# Designing a minibinder against Pamexvirus dihydrofolate reductase

The target was dihydrofolate reductase from Pamexvirus.

Target sequence: MKLILAVSRDGFLASGPDDDMRWTGPADKYAFRLLTLSDGEPLLAGKQTARLMPPLPGRDIVHLSRSTLPLDMAGRLMREAWLIGGPTIAMEALRLGLVHRAFIHRTQHVLGEGIPFAPLRELLPKEPWGFVKNDALVIELYREDQQWPAR

Starting binder sequence: MSEIIKKFLKILEKEIEKDEDGILKDPSNAALFFAAVLQSKAPSREEAKKLFEEFEEQFEEFIKKIKKR

Predicted starting complex, target first:
């Protein structure tokens, strides 16, 4: 799976379980849109993330669940799909070694509190493979040919 | 024009029509998003750099074309 997540300037993935991610700003929204459109692969989301997601024209959202599409099955059958969250499912996918690529969008917004990024960051390679940035956003890329902690 | 640039510009043309904030017409943002796609897909950093330089040349002409509409 390919992981794509946004992080607040002060290191949070979300303000809480009901966060609709509106704080990430337009640069992140368009980066997410263009990246996920670039290869035509479906989006994988947990139930809560799928409920909070706005309509995504041209992209299919597939819901992860223990009964119909558990995470380990999705990792085998949908290797190139975009895992978009939430934070709990992203952590589990990383621990199981199901993520071969990650895009971490570092935004300018300060949340002050929420679900911390640091535990998830410990499950990624020590350094990004590369990054790109402008004044609004930094996008860190992590690739399969690096050393992943769960491998 | 390289196929990856052609595909990206085709997506960009469609998405610019929906962009109320002008994010995709800003060269700094468009370049950022394409560079992320290139680093994900290119076999090497050197190949990514060559393709990015070609994109920058094509993007200037692309934006001029879009503004005439």
């Amino acid at each position: 799976m390919k992981l794509i997540l946004a992080v607040s300037r002060d290191g949070f993935l979300a303000s809480g379980p009901d966060d609709d991610m509106r704080w990430t700003g337009p640069a992140d929204k368009y980066a997410f849109r263009l990246l996920t459109l670039s290869d035509g692969e479906p989006l994988l989301a947990g139930k809560q993330t799928a409920r909070l997601m706005p309509p995504l024209p041209g992209r299919d959202i597939v819901h992860l669940s223990r009964s119909t599409l558990p995470l380990d099955m999705a990792g085998r059958l949908m290797r190139e799909a975009w895992l978009i969250g939430g934070p709990t499912i992203a952590m589990e996918a990383l621990r199981l070694g199901l993520v071969h690529r990650a895009f971490i969008h570092r935004t300018q917004h300060v949340l002050g509190e929420g679900i911390p990024f640091a535990p998830l960051r410990e499950l990624l390679p020590k350094e990004p493979w590369g990054f790109v940035k402008n004044d609004a956003l930094v996008i860190e890329l992590y690739r399969e040919d690096q050393q992943w902690p769960a491998r | 024009m390289s196929e990856i640039i052609k595909k990206f510009l085709k997506i960009l043309e469609k998405e610019i029509e929906k962009d109320e904030d002008g994010i995709l017409k800003d060269p700094s943002n468009a370049a950022l998003f394409f560079a992320a796609v290139l680093q994900s897909k290119a076999p090497s950093r050197e190949e990514a750099k060559k393709l990015f330089e070609e994109f920058e040349e094509q993007f200037e002409e692309f934006i001029k074309k879009i503004k005439k509409r």

Every structure and every effect on binding described here was computed, and none was measured.

## Along the target's helix and across to Trp129

Trial 1 put L12E and E15K into the binder's first helix, and predicted binding trailed far behind that of the incumbent, the starting design. Binder Glu15 had formed a salt bridge with target Arg33 and lain against Leu34 and Leu37, while binder Leu12 only grazed Leu34. The variant could not be placed on the target with confidence. A lysine facing Arg33 would probably turn attraction into repulsion, though the new charge at position 12 may share the blame.

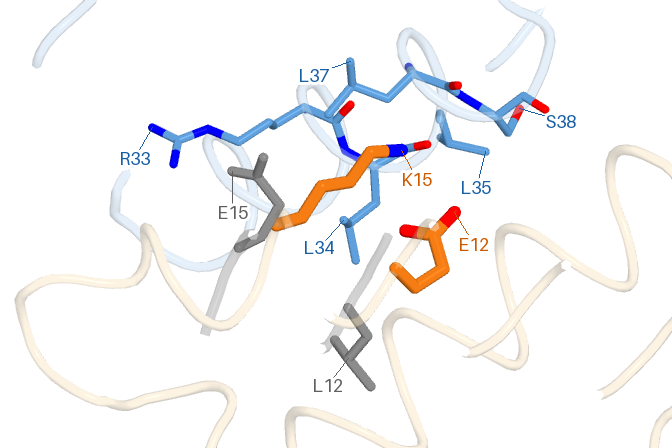
E15K and L12E laid onto the earlier design's pose near target Arg33, Leu34 and Leu37, with old side chains gray, new ones orange and target residues blue. Throughout, dashed lines are the polar contacts of just the one model drawn; the text counts only contacts that most of the models share.

With K41S and R45S in place in trial 2, the binder was predicted to bind about as well as the incumbent, which stayed. Binder Lys41 had hydrogen-bonded to the backbone of target Ser38, and binder Arg45 to that of target Trp129, against which it also rested. The short serines kept none of this. Contacts elsewhere shifted both ways, so either these bonds mattered little or new packing along the binder's second helix compensated.

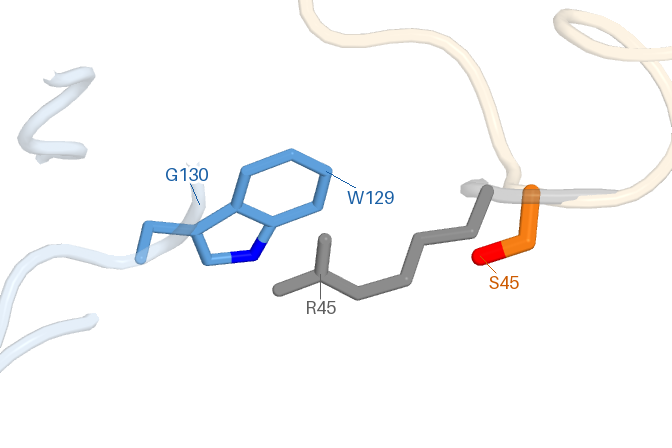
R45S beside target Trp129 and Gly130.

When it came to A36W and R45Y in trial 3, modelled binding got much worse. Binder Ala36, in the second helix, had sat against target Ile139, and the variant found no reliable pose. Since position 45 had just tolerated losing its contacts, the likelier culprit was a tryptophan forced into the space of a methyl group, although the tyrosine was not tested separately.

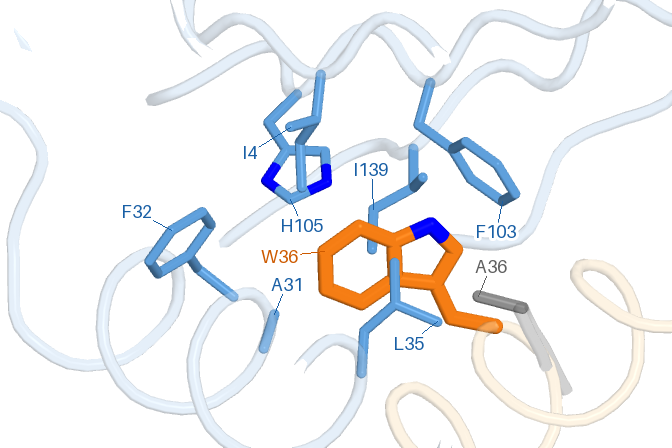
A36W among target Ala31, Leu35, Phe103 and Ile139.

With K10E and S28I applied in trial 4, computed binding was maintained, and neither mutation was kept. Binder position 10 had no lasting contact with either charge. At the start of the second helix, binder Ser28 had hydrogen-bonded to target Asn134 through both backbone and side chain, whereas isoleucine merely brushed it. Those bonds seemed dispensable, perhaps because binder Asn29 still held the same residue.

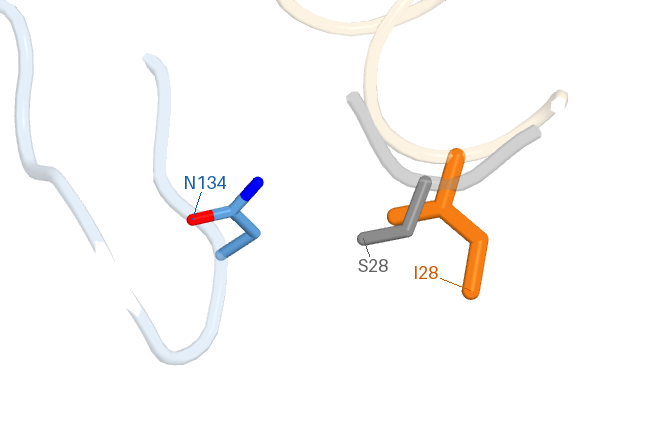
S28I beside target Asn134.

## The target's strands and the binder's loops

In trial 5, predicted binding by the variant with S40F and R45K resembled that of the incumbent, which was retained. Binder Ser40, late in the second helix, had hydrogen-bonded to target Arg101. Phenylalanine traded those bonds for packing across target Asp39, Trp82, Arg101 and Phe103. Binder Lys45 still leaned on target Trp129, without the hydrogen bond. Nearby, binder Lys41 gained a salt bridge to target Asp39 while the backbone bonds to target Arg143 disappeared, so gains and losses may have cancelled.

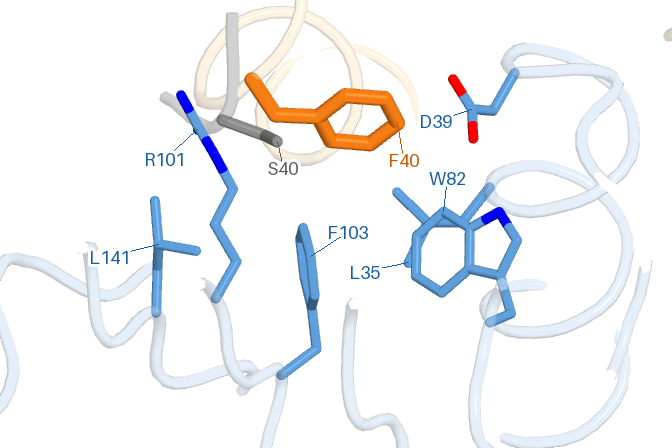
S40F among target Asp39, Trp82, Arg101 and Phe103.

Carrying L24F and A42L in trial 6, the binder was expected to bind less well than the incumbent. Both loop positions kept their partners: residue 24 lay against target Tyr30 and Leu34, and the backbone of residue 42 bonded to target Arg143. Binder Gln39, however, lost its hydrogen bond to the backbone of target Phe131. Either larger side chain might have nudged the binder out of register.

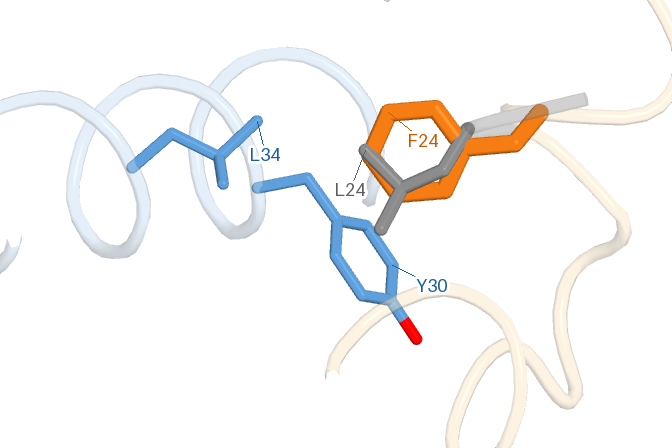
L24F beside target Tyr30 and Leu34.

As for I23V and Q39M in trial 7, modelled binding stayed where it was, and so did the incumbent. The shorter valine in the binder's first loop kept target Tyr30 but no longer reached Pro26. Methionine at position 39 gave up the hydrogen bond to target Phe131 and spread over Trp129 through Val132 and onto Leu141. Its flexible nonpolar chain plausibly repaid the lost bond with packing.

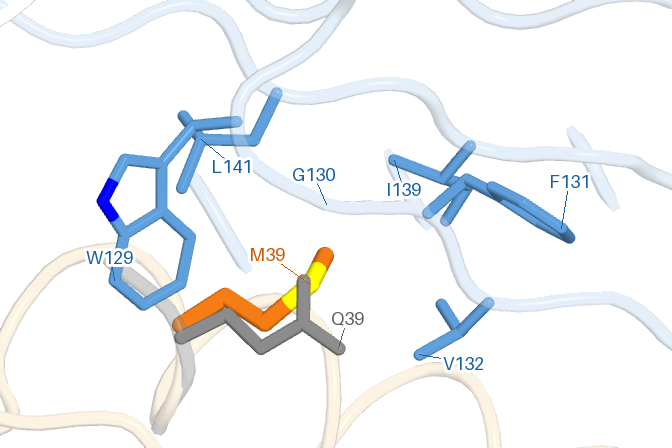
Q39M beside target Trp129, Phe131, Val132 and Leu141.

With S40N and R45K applied in trial 8, predicted binding was enhanced, and this variant became the incumbent. Binder Asn40 kept both the backbone and side-chain hydrogen bonds to target Arg101 and stayed against Phe103, though it left Leu141. In the third helix, binder Lys45 engaged target Trp129 just as arginine had. The amide may meet Arg101 with better geometry than a hydroxyl, but the contacts showed no obvious gain, and neither mutation could be credited alone.

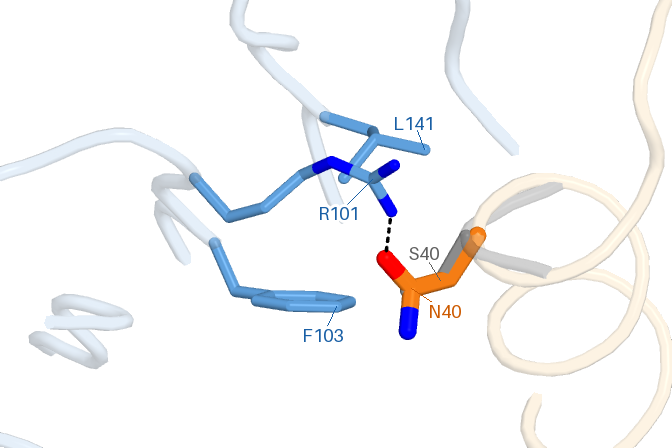
S40N beside target Arg101, Phe103 and Leu141.

## The nonpolar surface around target Leu34 and Ile139

In trial 9, computed binding by the A36Y variant fell far short of the new incumbent's. Where alanine had touched only target Ile139, tyrosine also reached Ala31, Leu35 and Phe103 and hydrogen-bonded to His105. Yet binder Leu32 came off target Leu137 and Ile139, and binder Ser28 lost its backbone bond to target Asn134. The ring probably wedged the second helix out of its seat. Together with the tryptophan variant, this suggested that position 36 must stay small, however much a large residue can touch.

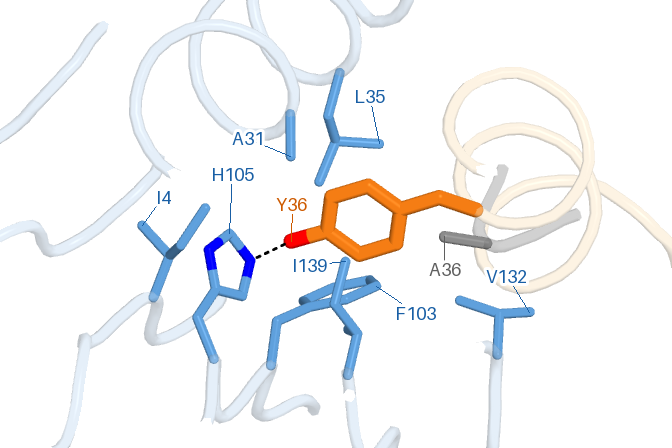
A36Y among target Ala31, Leu35, Phe103, His105 and Ile139.

With I11H and A35L in place in trial 10, the binder was predicted to bind far more weakly. Binder Ile11 had lightly touched target Leu34, Leu37 and Ser38. Histidine grazed only Leu34, and binder Glu15, a turn away, lost its packing against both leucines. Binder Leu35 met target Val132, as alanine had. Either a polar ring beside the target's leucines or extra bulk against Val132 could have done the damage.

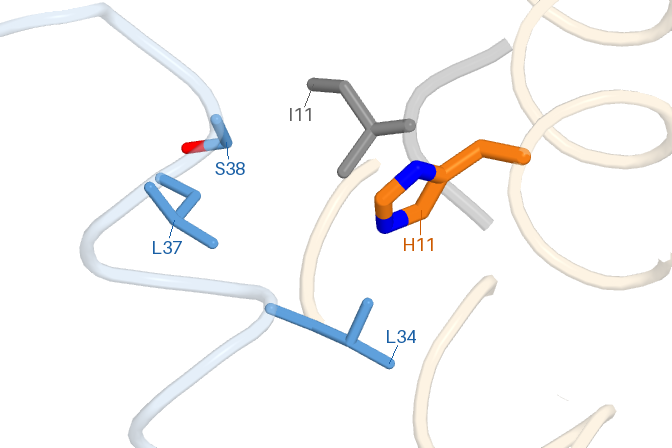
I11H beside target Leu34, Leu37 and Ser38.

When it came to Q39F in trial 11, modelled binding became much poorer. The binder's new phenylalanine covered target Trp129 through Val132 and kept the backbone bond to Arg143, but could not hydrogen-bond to Phe131. Methionine had lost that bond too without evident cost, albeit alongside another mutation. The better inference was therefore that a broad, rigid ring fits this stretch less well than a slender, flexible chain.

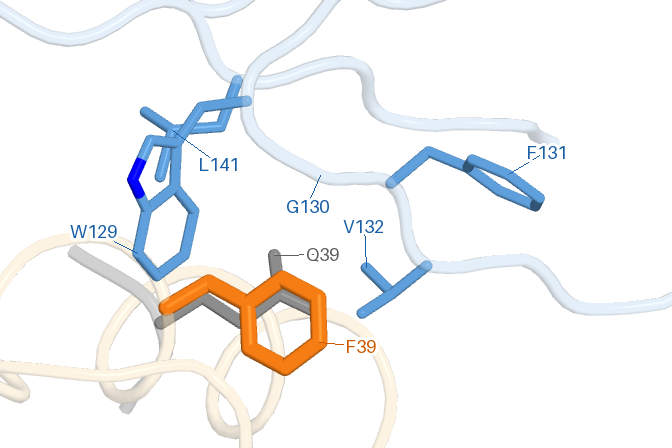
Q39F beside target Trp129, Gly130, Phe131 and Val132.

With F8G and F33V applied in trial 12, expected binding was reduced. In the incumbent, binder Phe8 rested on target Ser38, and glycine left no steady contact there. Valine at binder position 33 kept target Leu34 and added Ala31. Both mutations removed aromatic bulk and put a poorer helix former within a helix, so either could have loosened the binder's fold or its fit.

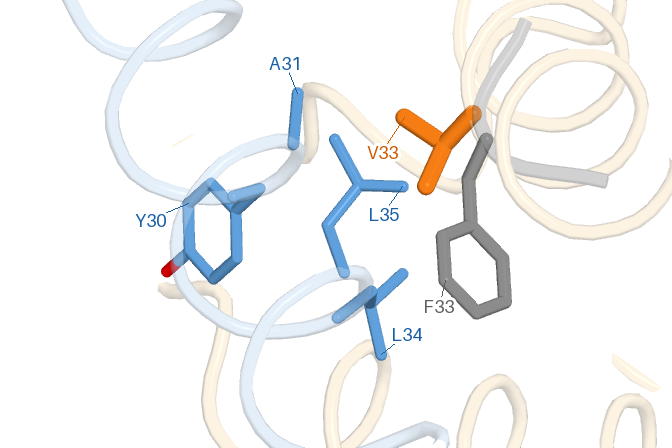
F33V beside target Tyr30, Ala31, Leu34 and Leu35.

## Around target Tyr30 and Asn134

In trial 13, predicted binding by the L24Y variant lagged far behind the incumbent's. The tyrosine in the binder's loop kept leucine's contacts with target Tyr30 and Leu34 and added a hydrogen bond to the Tyr30 backbone. Meanwhile binder Glu15 left target Leu34, and binder Gln39 lost its bond to target Phe131. That distant bond had also vanished in the variant containing L24F, hinting that an aromatic ring here shifts how the whole binder sits.

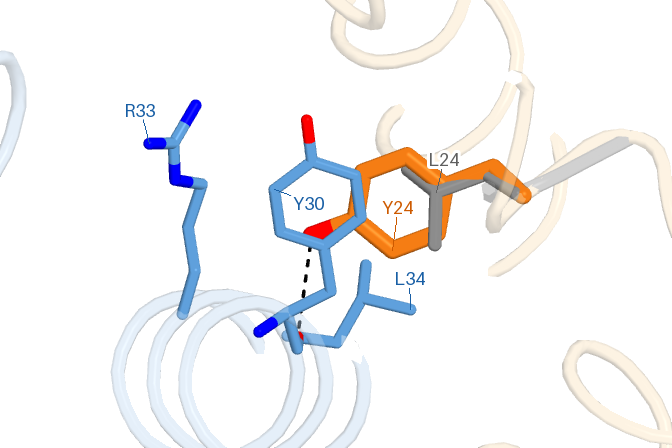
L24Y beside target Tyr30, Arg33 and Leu34.

Given F33M in trial 14, the binder was computed to bind much less well. Methionine reached beyond target Leu34 to Tyr30, Ala31 and Ile139, but the neighbouring loop loosened: binder Ile23 left target Pro26, and binder Leu24 left target Tyr30. The rigid phenyl ring may brace this region in a way that neither methionine nor valine can.

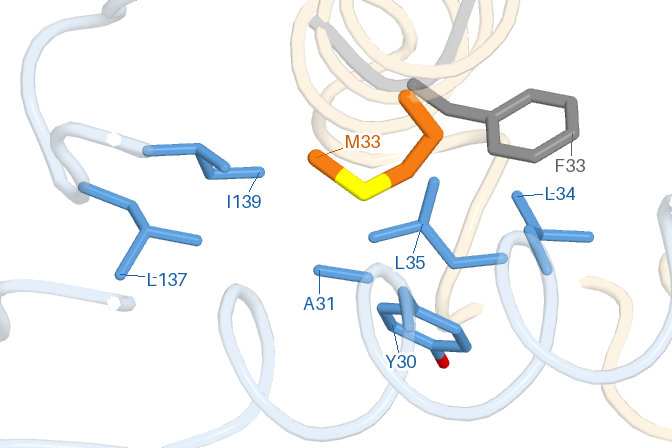
F33M among target Tyr30, Ala31, Leu34 and Ile139.

As for F8G and D19N in trial 15, predicted binding got worse. Glycine again removed the contact with target Ser38. Binder Asp19, in the loop, had lain against target Tyr30 and hydrogen-bonded to it, and the neutral asparagine did neither consistently. F8G was common to this trial and trial 12, which made it a suspect, but it was never tested alone.

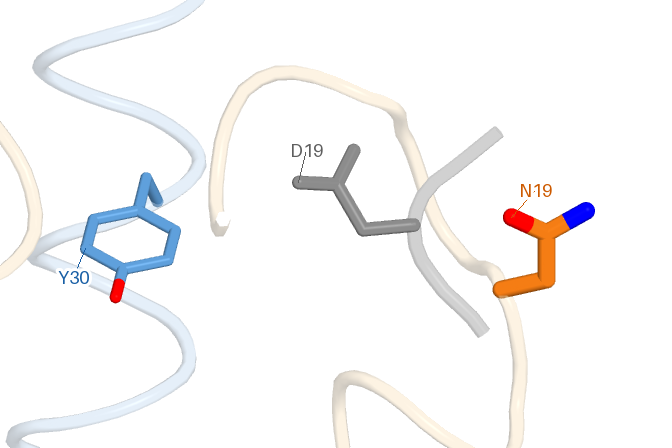
D19N beside target Tyr30.

With N29T applied in trial 16, modelled binding was sharply reduced. Binder Asn29 had hydrogen-bonded to target Asn134, which the shorter, branched threonine hardly reached. Binder Ser28 also lost its backbone bond to that residue, and binder Leu32 slid from target Ile139 onto Asn134. The start of the second helix appeared to depend on a well-placed polar partner for Asn134.

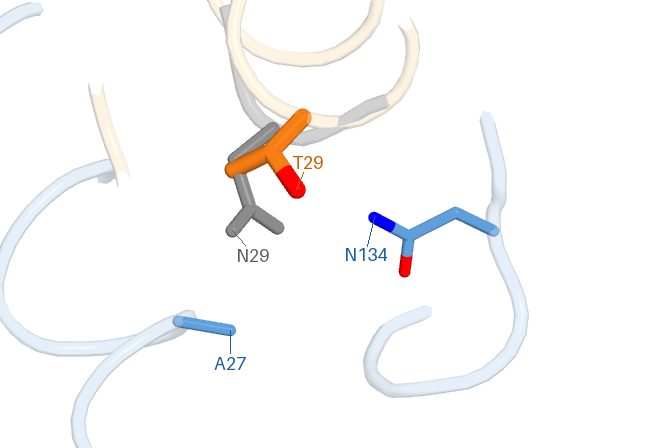
N29T near target Ala27 and Asn134.

In trial 17, predicted binding by the L32S variant surpassed that of the incumbent, and the mutation was carried forward. Binder Leu32 had lain across target Val132, Lys133, Leu137 and Ile139. Serine surrendered all of that for a hydrogen bond to target Asn134, while the bonds to it from binder Asn29 and the Ser28 backbone lapsed. Elsewhere binder Lys7 met target Ser38, the backbone of binder Lys18 bonded to target Tyr30, and binder Asp21 reached target Pro26. Serine plausibly took over as the partner of Asn134, and its small size may have let the first helix and loop settle closer.

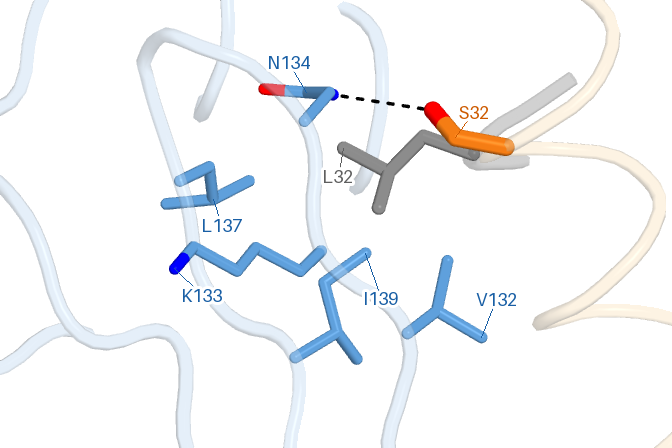
L32S among target Val132, Lys133, Asn134, Leu137 and Ile139.

## The binder's first and second helices

With I5V in place in trial 18, the binder was expected to bind more weakly than the new incumbent. Neither residue at this early position in the first helix made lasting contact with the target, and the only other change was that binder Phe33 reached target Ala27. The contacts did not explain the loss, though poorer packing within the binder was a possibility.

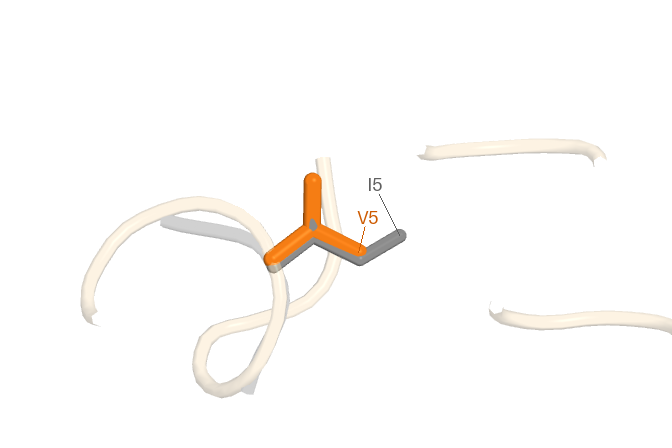
I5V in the binder, with no target residue near enough to be drawn.

When it came to F33M and N40S in trial 19, computed binding declined. Methionine touched target Tyr30, Ala31 and Leu34, just as phenylalanine had. Serine at position 40 regained target Leu141 but kept only the backbone bond to Arg101. Binder Lys18 also lost its bond to target Tyr30, binder Gln39 left target Gly130, and binder Lys41 lost its salt bridge to target Asp39. F33M had already been harmful alone, so the decline could not establish the value of Asn40.

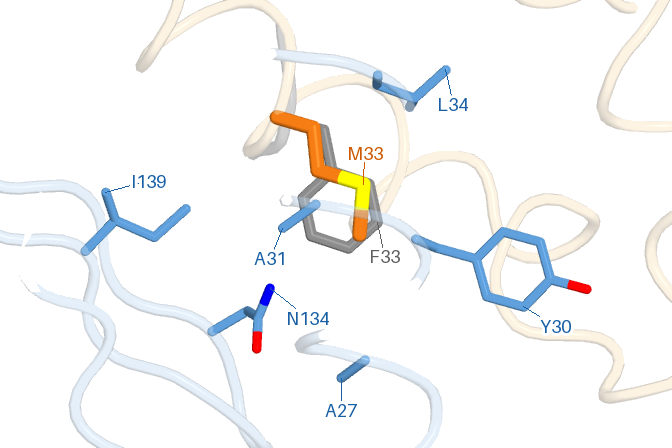
F33M near target Ala27, Tyr30, Ala31 and Leu34.

## The interface as a whole

The best design came from trial 17 and carried L32S, S40N and R45K. It was predicted to bind far better than the starting design, and its interface was modelled with confidence.

Final binder sequence: MSEIIKKFLKILEKEIEKDEDGILKDPSNAASFFAAVLQNKAPSKEEAKKLFEEFEEQFEEFIKKIKKR

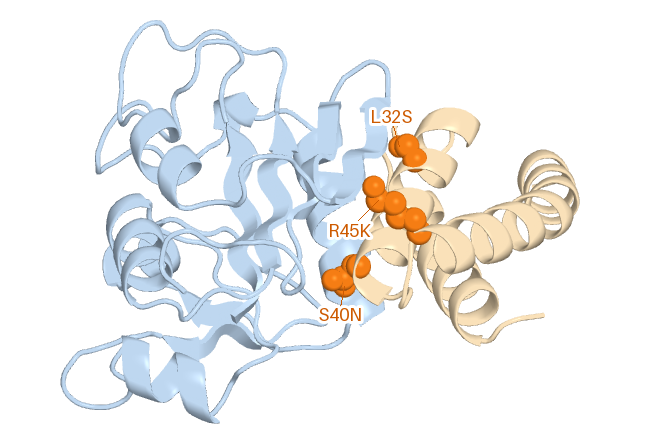
The final complex, with the target pale blue, the binder pale orange and the side chains changed by L32S, S40N and R45K as orange spheres.

Against the target's helix from Pro26 to Ser38, the predictions favored nonpolar cover from binder Phe8, Ile11, Ile23, Leu24, Phe33 and Val37, with an aromatic ring at 33 and an aliphatic chain at 24. The preferred design also paired binder Glu15 with target Arg33.

Against the target's strands, they favored small or slender residues and well-placed hydrogen bonds. That meant alanines at binder positions 35 and 36 facing target Val132 and Ile139, a serine at 32 for target Asn134, and a flexible chain such as glutamine at 39 along target Trp129 to Phe131. Asparagine at 40, facing target Arg101, and lysine at 45, facing target Trp129, were favored as a pair, though both positions tolerated other residues.

The changes most clearly disfavored were aromatic rings at binder positions 24, 36 and 39, methionine at 33, threonine at 29 and, less severely, valine at 5. Paired mutations also cast suspicion on glycine at 8 and a positive charge at 15. Several of the poorest variants touched more of the target at the mutated position, so the predictions appeared to reward side chains that let the rest of the binder stay seated.